User: The target is the rhodanese domain of Azotobacter vinelandii thiosulfate sulfurtransferase.

Target sequence: SAPELILVDLTSAARYAEGHIPGARFVDPKRTQLGQPPAPGLQPPREQLESLFGELGHRPEAVYVVYDDEGGGWAGRFIWLLDVIGQQRYHYLNGGLTAWLAEDRPLSR

Starting minibinder: SDIKELDVAVRVALFNRYFEIFADESFKKGVTAEQIIEELKNQILEFPNFNDKQKEKLIEDLFKIVLEVEKQQ

Predicted starting complex, target first:
Amino acid sequence: SAPELILVDLTSAARYAEGHIPGARFVDPKRTQLGQPPAPGLQPPREQLESLFGELGHRPEAVYVVYDDEGGGWAGRFIWLLDVIGQQRYHYLNGGLTAWLAEDRPLSR
Amino acid sequence: SDIKELDVAVRVALFNRYFEIFADESFKKGVTAEQIIEELKNQILEFPNFNDKQKEKLIEDLFKIVLEVEKQQ
Repeated sequence: SAPELILVDLTSAARYAEGHIPGARFVDPKRTQLGQPPAPGLQPPREQLESLFGELGHRPEAVYVVYDDEGGGWAGRFIWLLDVIGQQRYHYLNGGLTAWLAEDRPLSR
Repeated sequence: SDIKELDVAVRVALFNRYFEIFADESFKKGVTAEQIIEELKNQILEFPNFNDKQKEKLIEDLFKIVLEVEKQQ
């Protein structure tokens, strides 16, 4: 069967609403972190990760494409989590949303 | 524009950019360089897809990045 593409927008709720790549699903970057003292930068607990990936429709055969508007930092963090859960079928959209906009490519609202 | 599979060098560059973002946000909240490094270093040590040499290099990158971001505060 054809692989499922999961396109992930790691910008912000406001930026996503202003315009995102067609088919992209918004993921709040803070969902990639525990966000709780004393170690807010830890990975989220398993249940939180399962919820996140479940919302995205995760399947082992899925192919992820990830972008952000912070030079790839949030995309990199999301990719880190993909590696942690054993998903290796992923790509980074080179240049992120910034490059997409500079090329006058279509957006969705 | 075209979707391309990531190699190790690209992943390292993206992880390094994340370290910059995390450090900057953490310093603004009063977190020390030592705490920032400890949180991320532990995650690097347990990272499943890098060998020991790659982990050592990434930890070295982490130290350099955190200290540089600290100077910018």

Expert: Every structure and binding effect discussed here is computed, not measured.

User: How does binding shift, if at all, with the binder edits I3->Q + F15->V + I21->V?

Expert: Predicted binding shifts sharply downward, so the starting design remains the current lead. There, I3 rests against target V65 and H91, F15 against target G76 and W80, and I21 against target E70, G73 and W74. The variant cannot be placed reliably, so its contacts are unknown. Lost hydrophobic bulk is a plausible cause.

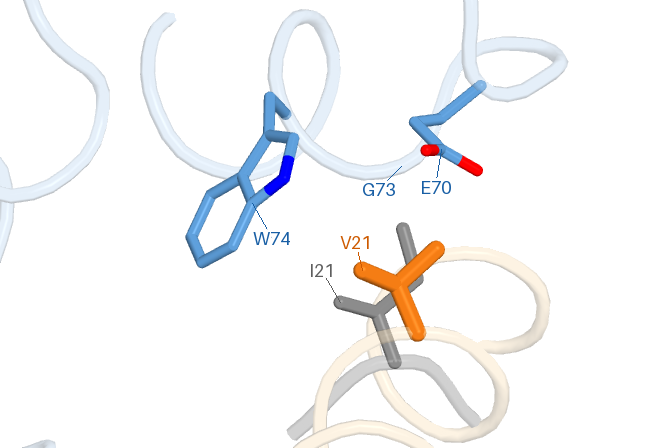
I21->V beside target E70, G73 and W74, with the old side chain gray, the new one orange and target residues blue. In every panel, a dashed line is a polar contact in that particular model; the text counts only contacts that most of the models share.

User: Is K4->I + Y18->M + K29->Q a help, a hindrance or neither?

Expert: A slight predicted help, and this becomes the current lead. I4 trades a backbone hydrogen bond to target H91 for one to Y92, and lies against target Y92 and N94. M18 gives up tyrosine's hydrogen bond to target Q33 but reaches W80, while Q29 newly meets target P40. Better strand pairing and nonpolar fit may both contribute.

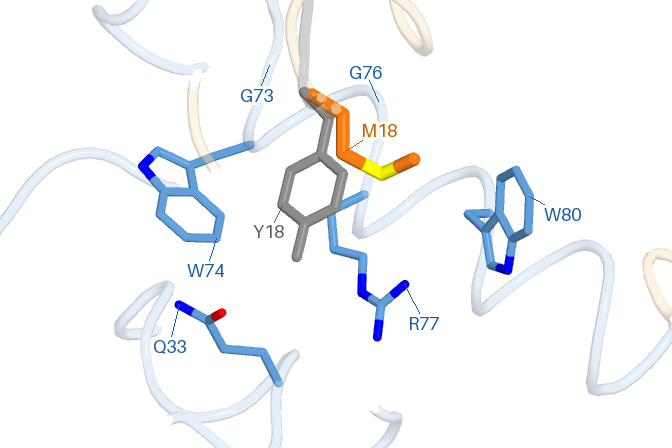
Y18->M among target Q33, G73, W74, R77 and W80.

User: Does F22->W + V31->Y + E39->W bind more tightly than the current lead?

Expert: No, predicted binding is essentially unchanged, and the edits are dropped. W39 adds target P40 and G41 to its neighbours, but W22 loses target W74, and Y31 meets the same prolines as valine. Extra bulk along this target loop seems to buy little.

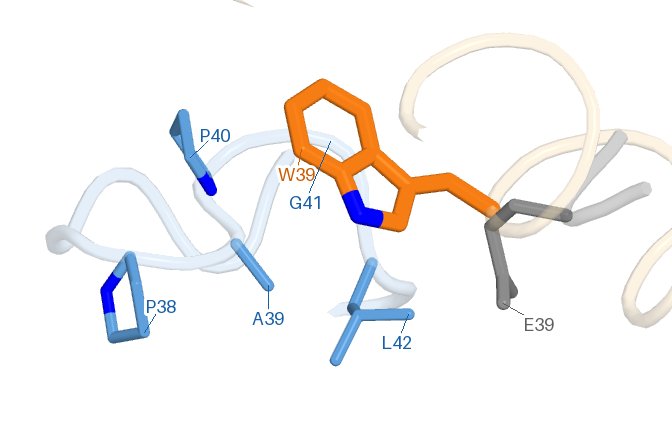
E39->W beside the target loop from P38 to L42.

User: How does R17->H + F47->M + P48->H affect the favourability of binding?

Expert: Computed favourability goes down steeply, so the current lead stays. H17 keeps a hydrogen bond to the backbone of target E70 but loses the salt bridge. M47 still touches target W80 and D83, without an aromatic ring, and H48 bonds to the backbone of target V84. This step cannot separate the effects of losing the charge, the ring and proline's rigidity.

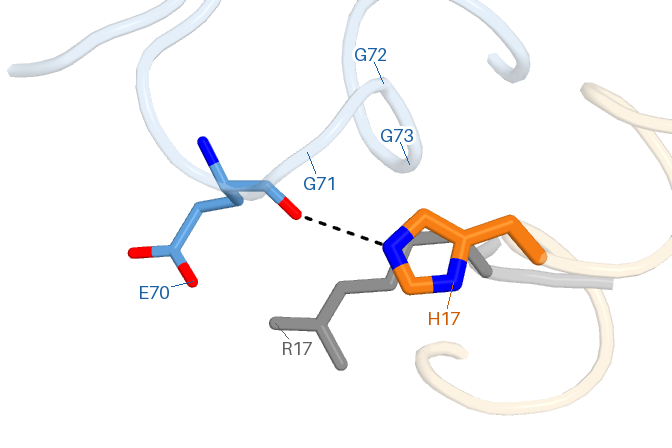
R17->H beside target E70, G71, G72 and G73.

User: Where does F15->Y + F22->Y + Q29->E stand relative to the current lead?

Expert: Far behind in predicted binding, so it is set aside. Y15 gains a hydrogen bond to target D83, but Y22 loses target Q33, W74 and R77, keeping only G41. E29 still meets target P40. The new bond may not repay the lost packing or the cost of burying a hydroxyl.

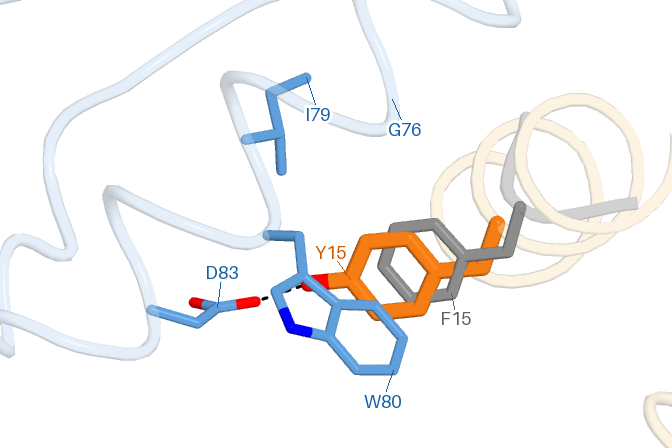
F15->Y among target G76, I79, W80 and D83.

User: Were the binder to carry D2->L + I4->L + F47->Q, how would it fare?

Expert: Much worse, by prediction, and the current lead holds. L2 gains packing against target L93, W100, E103 and R105, while L4 keeps its backbone bond to target Y92 but loses the packing there. Q47 only grazes target W80 and D83, where phenylalanine sits snugly, again suggesting that the ring matters.

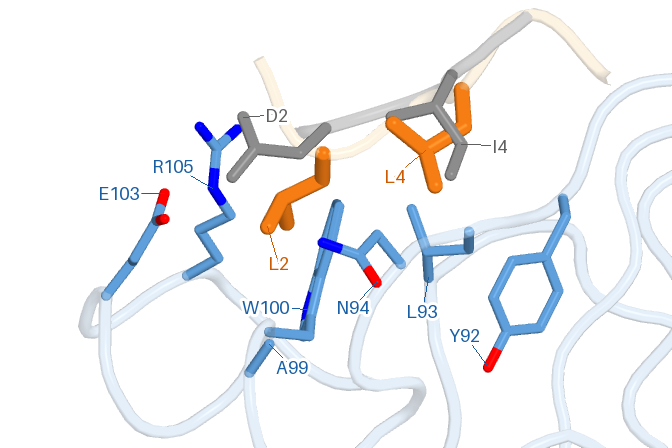
D2->L + I4->L near target Y92, L93, N94, W100, E103 and R105.

User: How does binding shift with E5->K + E39->N + F47->Y?

Expert: It shifts slightly upward in the prediction, making this the current lead. Y47 preserves the ring's contacts with target W80 and D83 and adds a hydrogen bond to D83, a plausible source of the gain. N39 keeps target L42 but loses A39. Binder position 5 has no steady partner before or after.

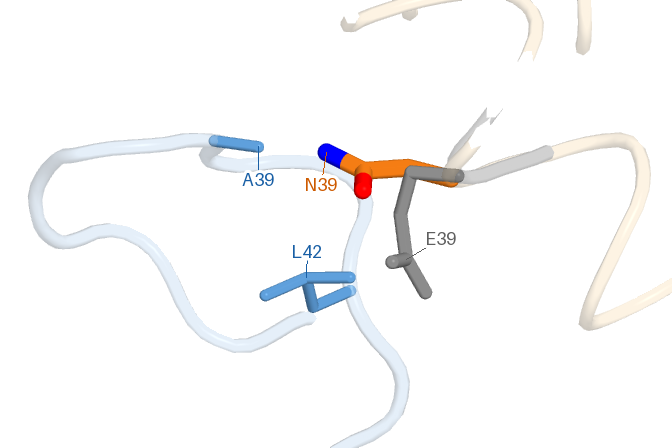
E39->N beside target A39 and L42.

User: What is your verdict on D2->N + L6->P + R11->K?

Expert: A clear predicted help, and all three edits join the current lead. N2 retains the backbone bond to target N94, and K11 the salt bridge to target D83 and hydrogen bond to Y90. P6 loses target I79 and Y92, but its neighbour K5 now bonds to the backbone of target Q88 and Y90. Proline may hold the loop in a shape that permits this.

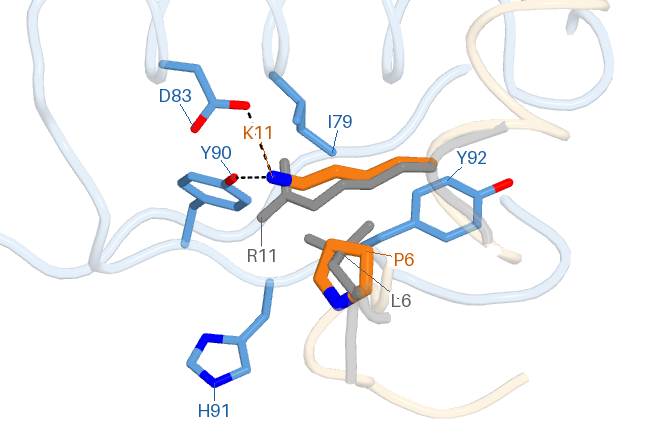
L6->P + R11->K near target I79, D83, Y90, H91 and Y92.

User: Does V31->A + N49->G + N51->D tighten binding?

Expert: No, modelled binding is about the same, so the current lead stays. A31 draws away from target P38, G49 loses the hydrogen bond to target D83, and binder position 51 still lacks a steady partner. Those contacts may be dispensable, or offset by new ones from binder S26 and N39 to target P40.

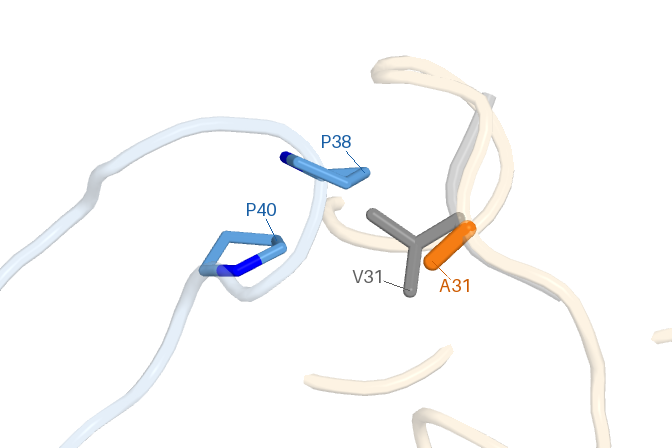
V31->A beside target P38 and P40.

User: What happens to the favourability of binding with F15->N + Q35->I + Q43->S?

Expert: It is predicted to go down, and the edits are not kept. N15 touches target W80 but loses G76. The shorter S43 keeps its bond to the backbone of target G41 and meets W80, but no longer reaches R77 or L42. Binder position 35 makes no steady contact either way, so the other two edits are likelier causes.

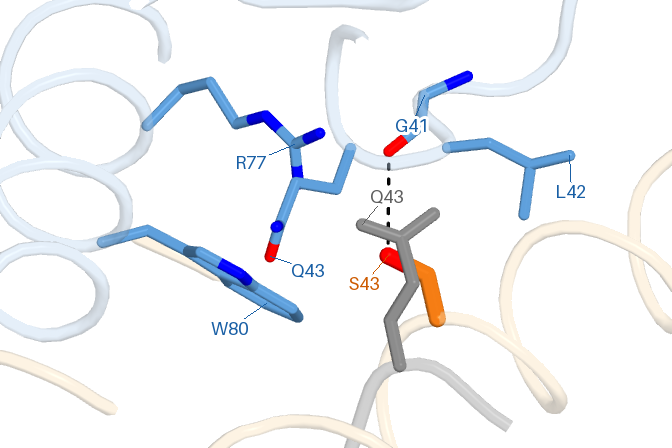
Binder Q43->S near target G41, L42, R77 and W80.

User: Where does S1->K + K11->Y + M18->F stand?

Expert: Behind the current lead in computed binding, so nothing carries forward. K1 loses serine's hydrogen bonds to target E103 and R105. Y11 still bonds to target Y90 but cannot form the salt bridge with D83. F18 gains target Q33 and W74 while losing W80. Any of these losses could contribute.

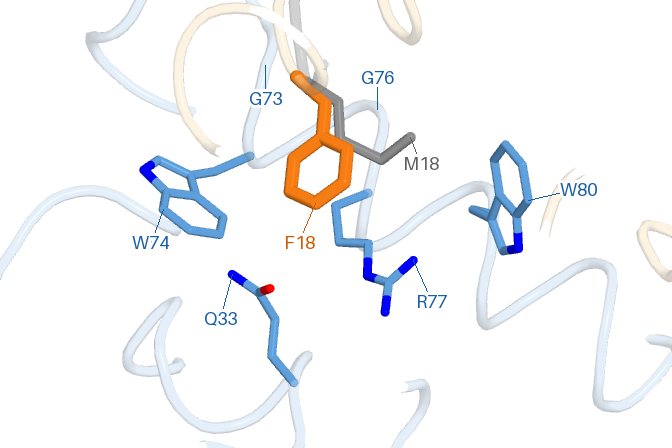
M18->F among target Q33, G73, W74, R77 and W80.

User: How would the binder fare with I4->K + F22->I + S26->A?

Expert: It is expected to be on par with the current lead, which stays. K4 loses side-chain packing but keeps the backbone bond to target Y92. I22 holds target G41 and W74 without R77, and A26 settles against target P40. The retained backbone pairing and hydrophobic contact may be enough.

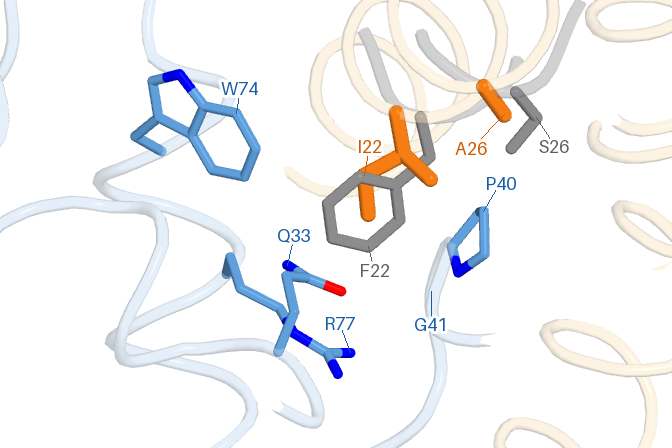
F22->I + S26->A near target P40, G41, W74 and R77.

User: Does binding shift with I4->L + R17->S + I21->V?

Expert: Predicted binding hardly shifts, and the current lead is unchanged. L4 and V21 keep the partners of the isoleucines they replace. S17 loses the salt bridge to target E70 and bonds to the backbone of G71 instead. That bridge therefore looks dispensable, and suspicion for the earlier losses involving these positions moves toward accompanying edits, such as those at binder 15 and 47.

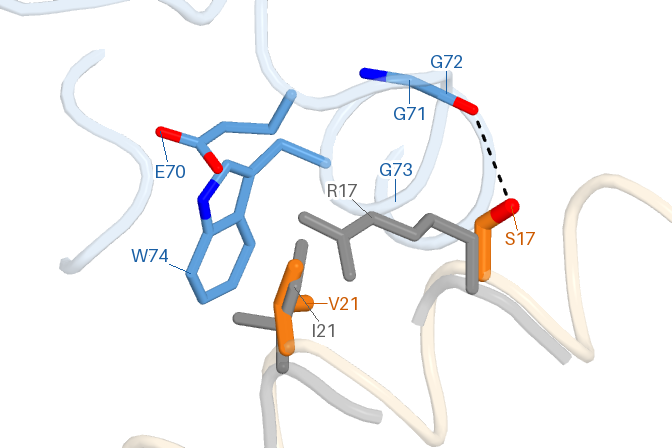
R17->S + I21->V beside target E70 through W74.

User: Is K11->F + Y47->L + N49->H a help or a hindrance?

Expert: A predicted hindrance, so the current lead stands. F11 lies against target I79 and Y90 but forfeits the D83 salt bridge and Y90 hydrogen bond. L47 keeps target W80 and loses D83. H49 makes hydrogen bonds to target D83 and Q88, apparently without making up the difference.

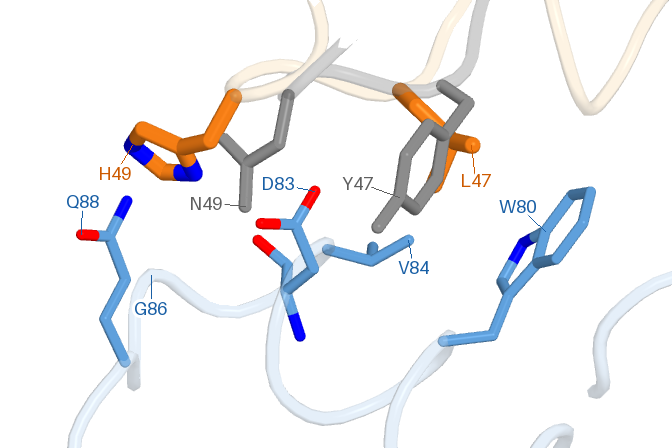
N49->H + Y47->L near target W80, D83, V84 and Q88.

User: Which design is best overall?

Expert: The current lead, predicted to bind far better than the start. It carries D2->N + K4->I + E5->K + L6->P + R11->K + Y18->M + K29->Q + E39->N + F47->Y.

Final sequence: SNIIKPDVAVKVALFNRMFEIFADESFKQGVTAEQIIENLKNQILEYPNFNDKQKEKLIEDLFKIVLEVEKQQ

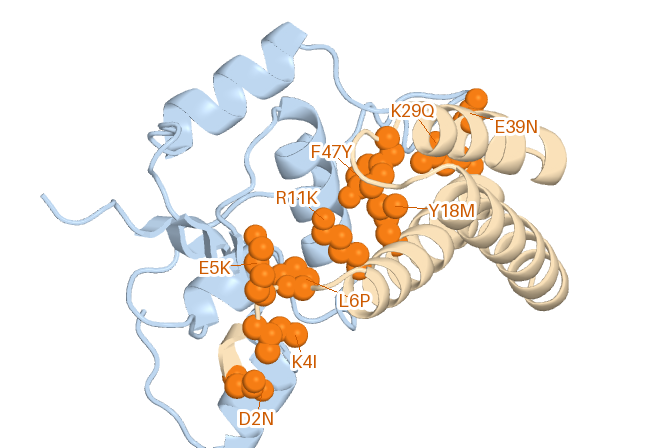
The final complex, with the target pale blue, the binder pale orange and side chains that differ from the start as orange spheres.

User: What does this target want from a binder?

Expert: Every step combines edits, so preferences at single positions are inferences. The predictions favor a short binder strand whose positions 2 and 4 pair with the backbone of target N94 and Y92, followed by lysine and proline. Around target W80, they favor phenylalanine at binder 15, methionine at 18 and an aromatic ring at 47, preferably tyrosine. They also favor a positive charge at binder 11, facing target D83, and glutamine at 43, long enough to reach target R77.

Binder positions 4, 17, 21, 22, 31 and 49 tolerate some substitution, and extra bulk near target P38 to L42 brings no predicted gain. The predictions disfavor combinations that shrink F15 or make it polar, remove the ring at 47, or swap the charge at 11 for an aromatic side chain.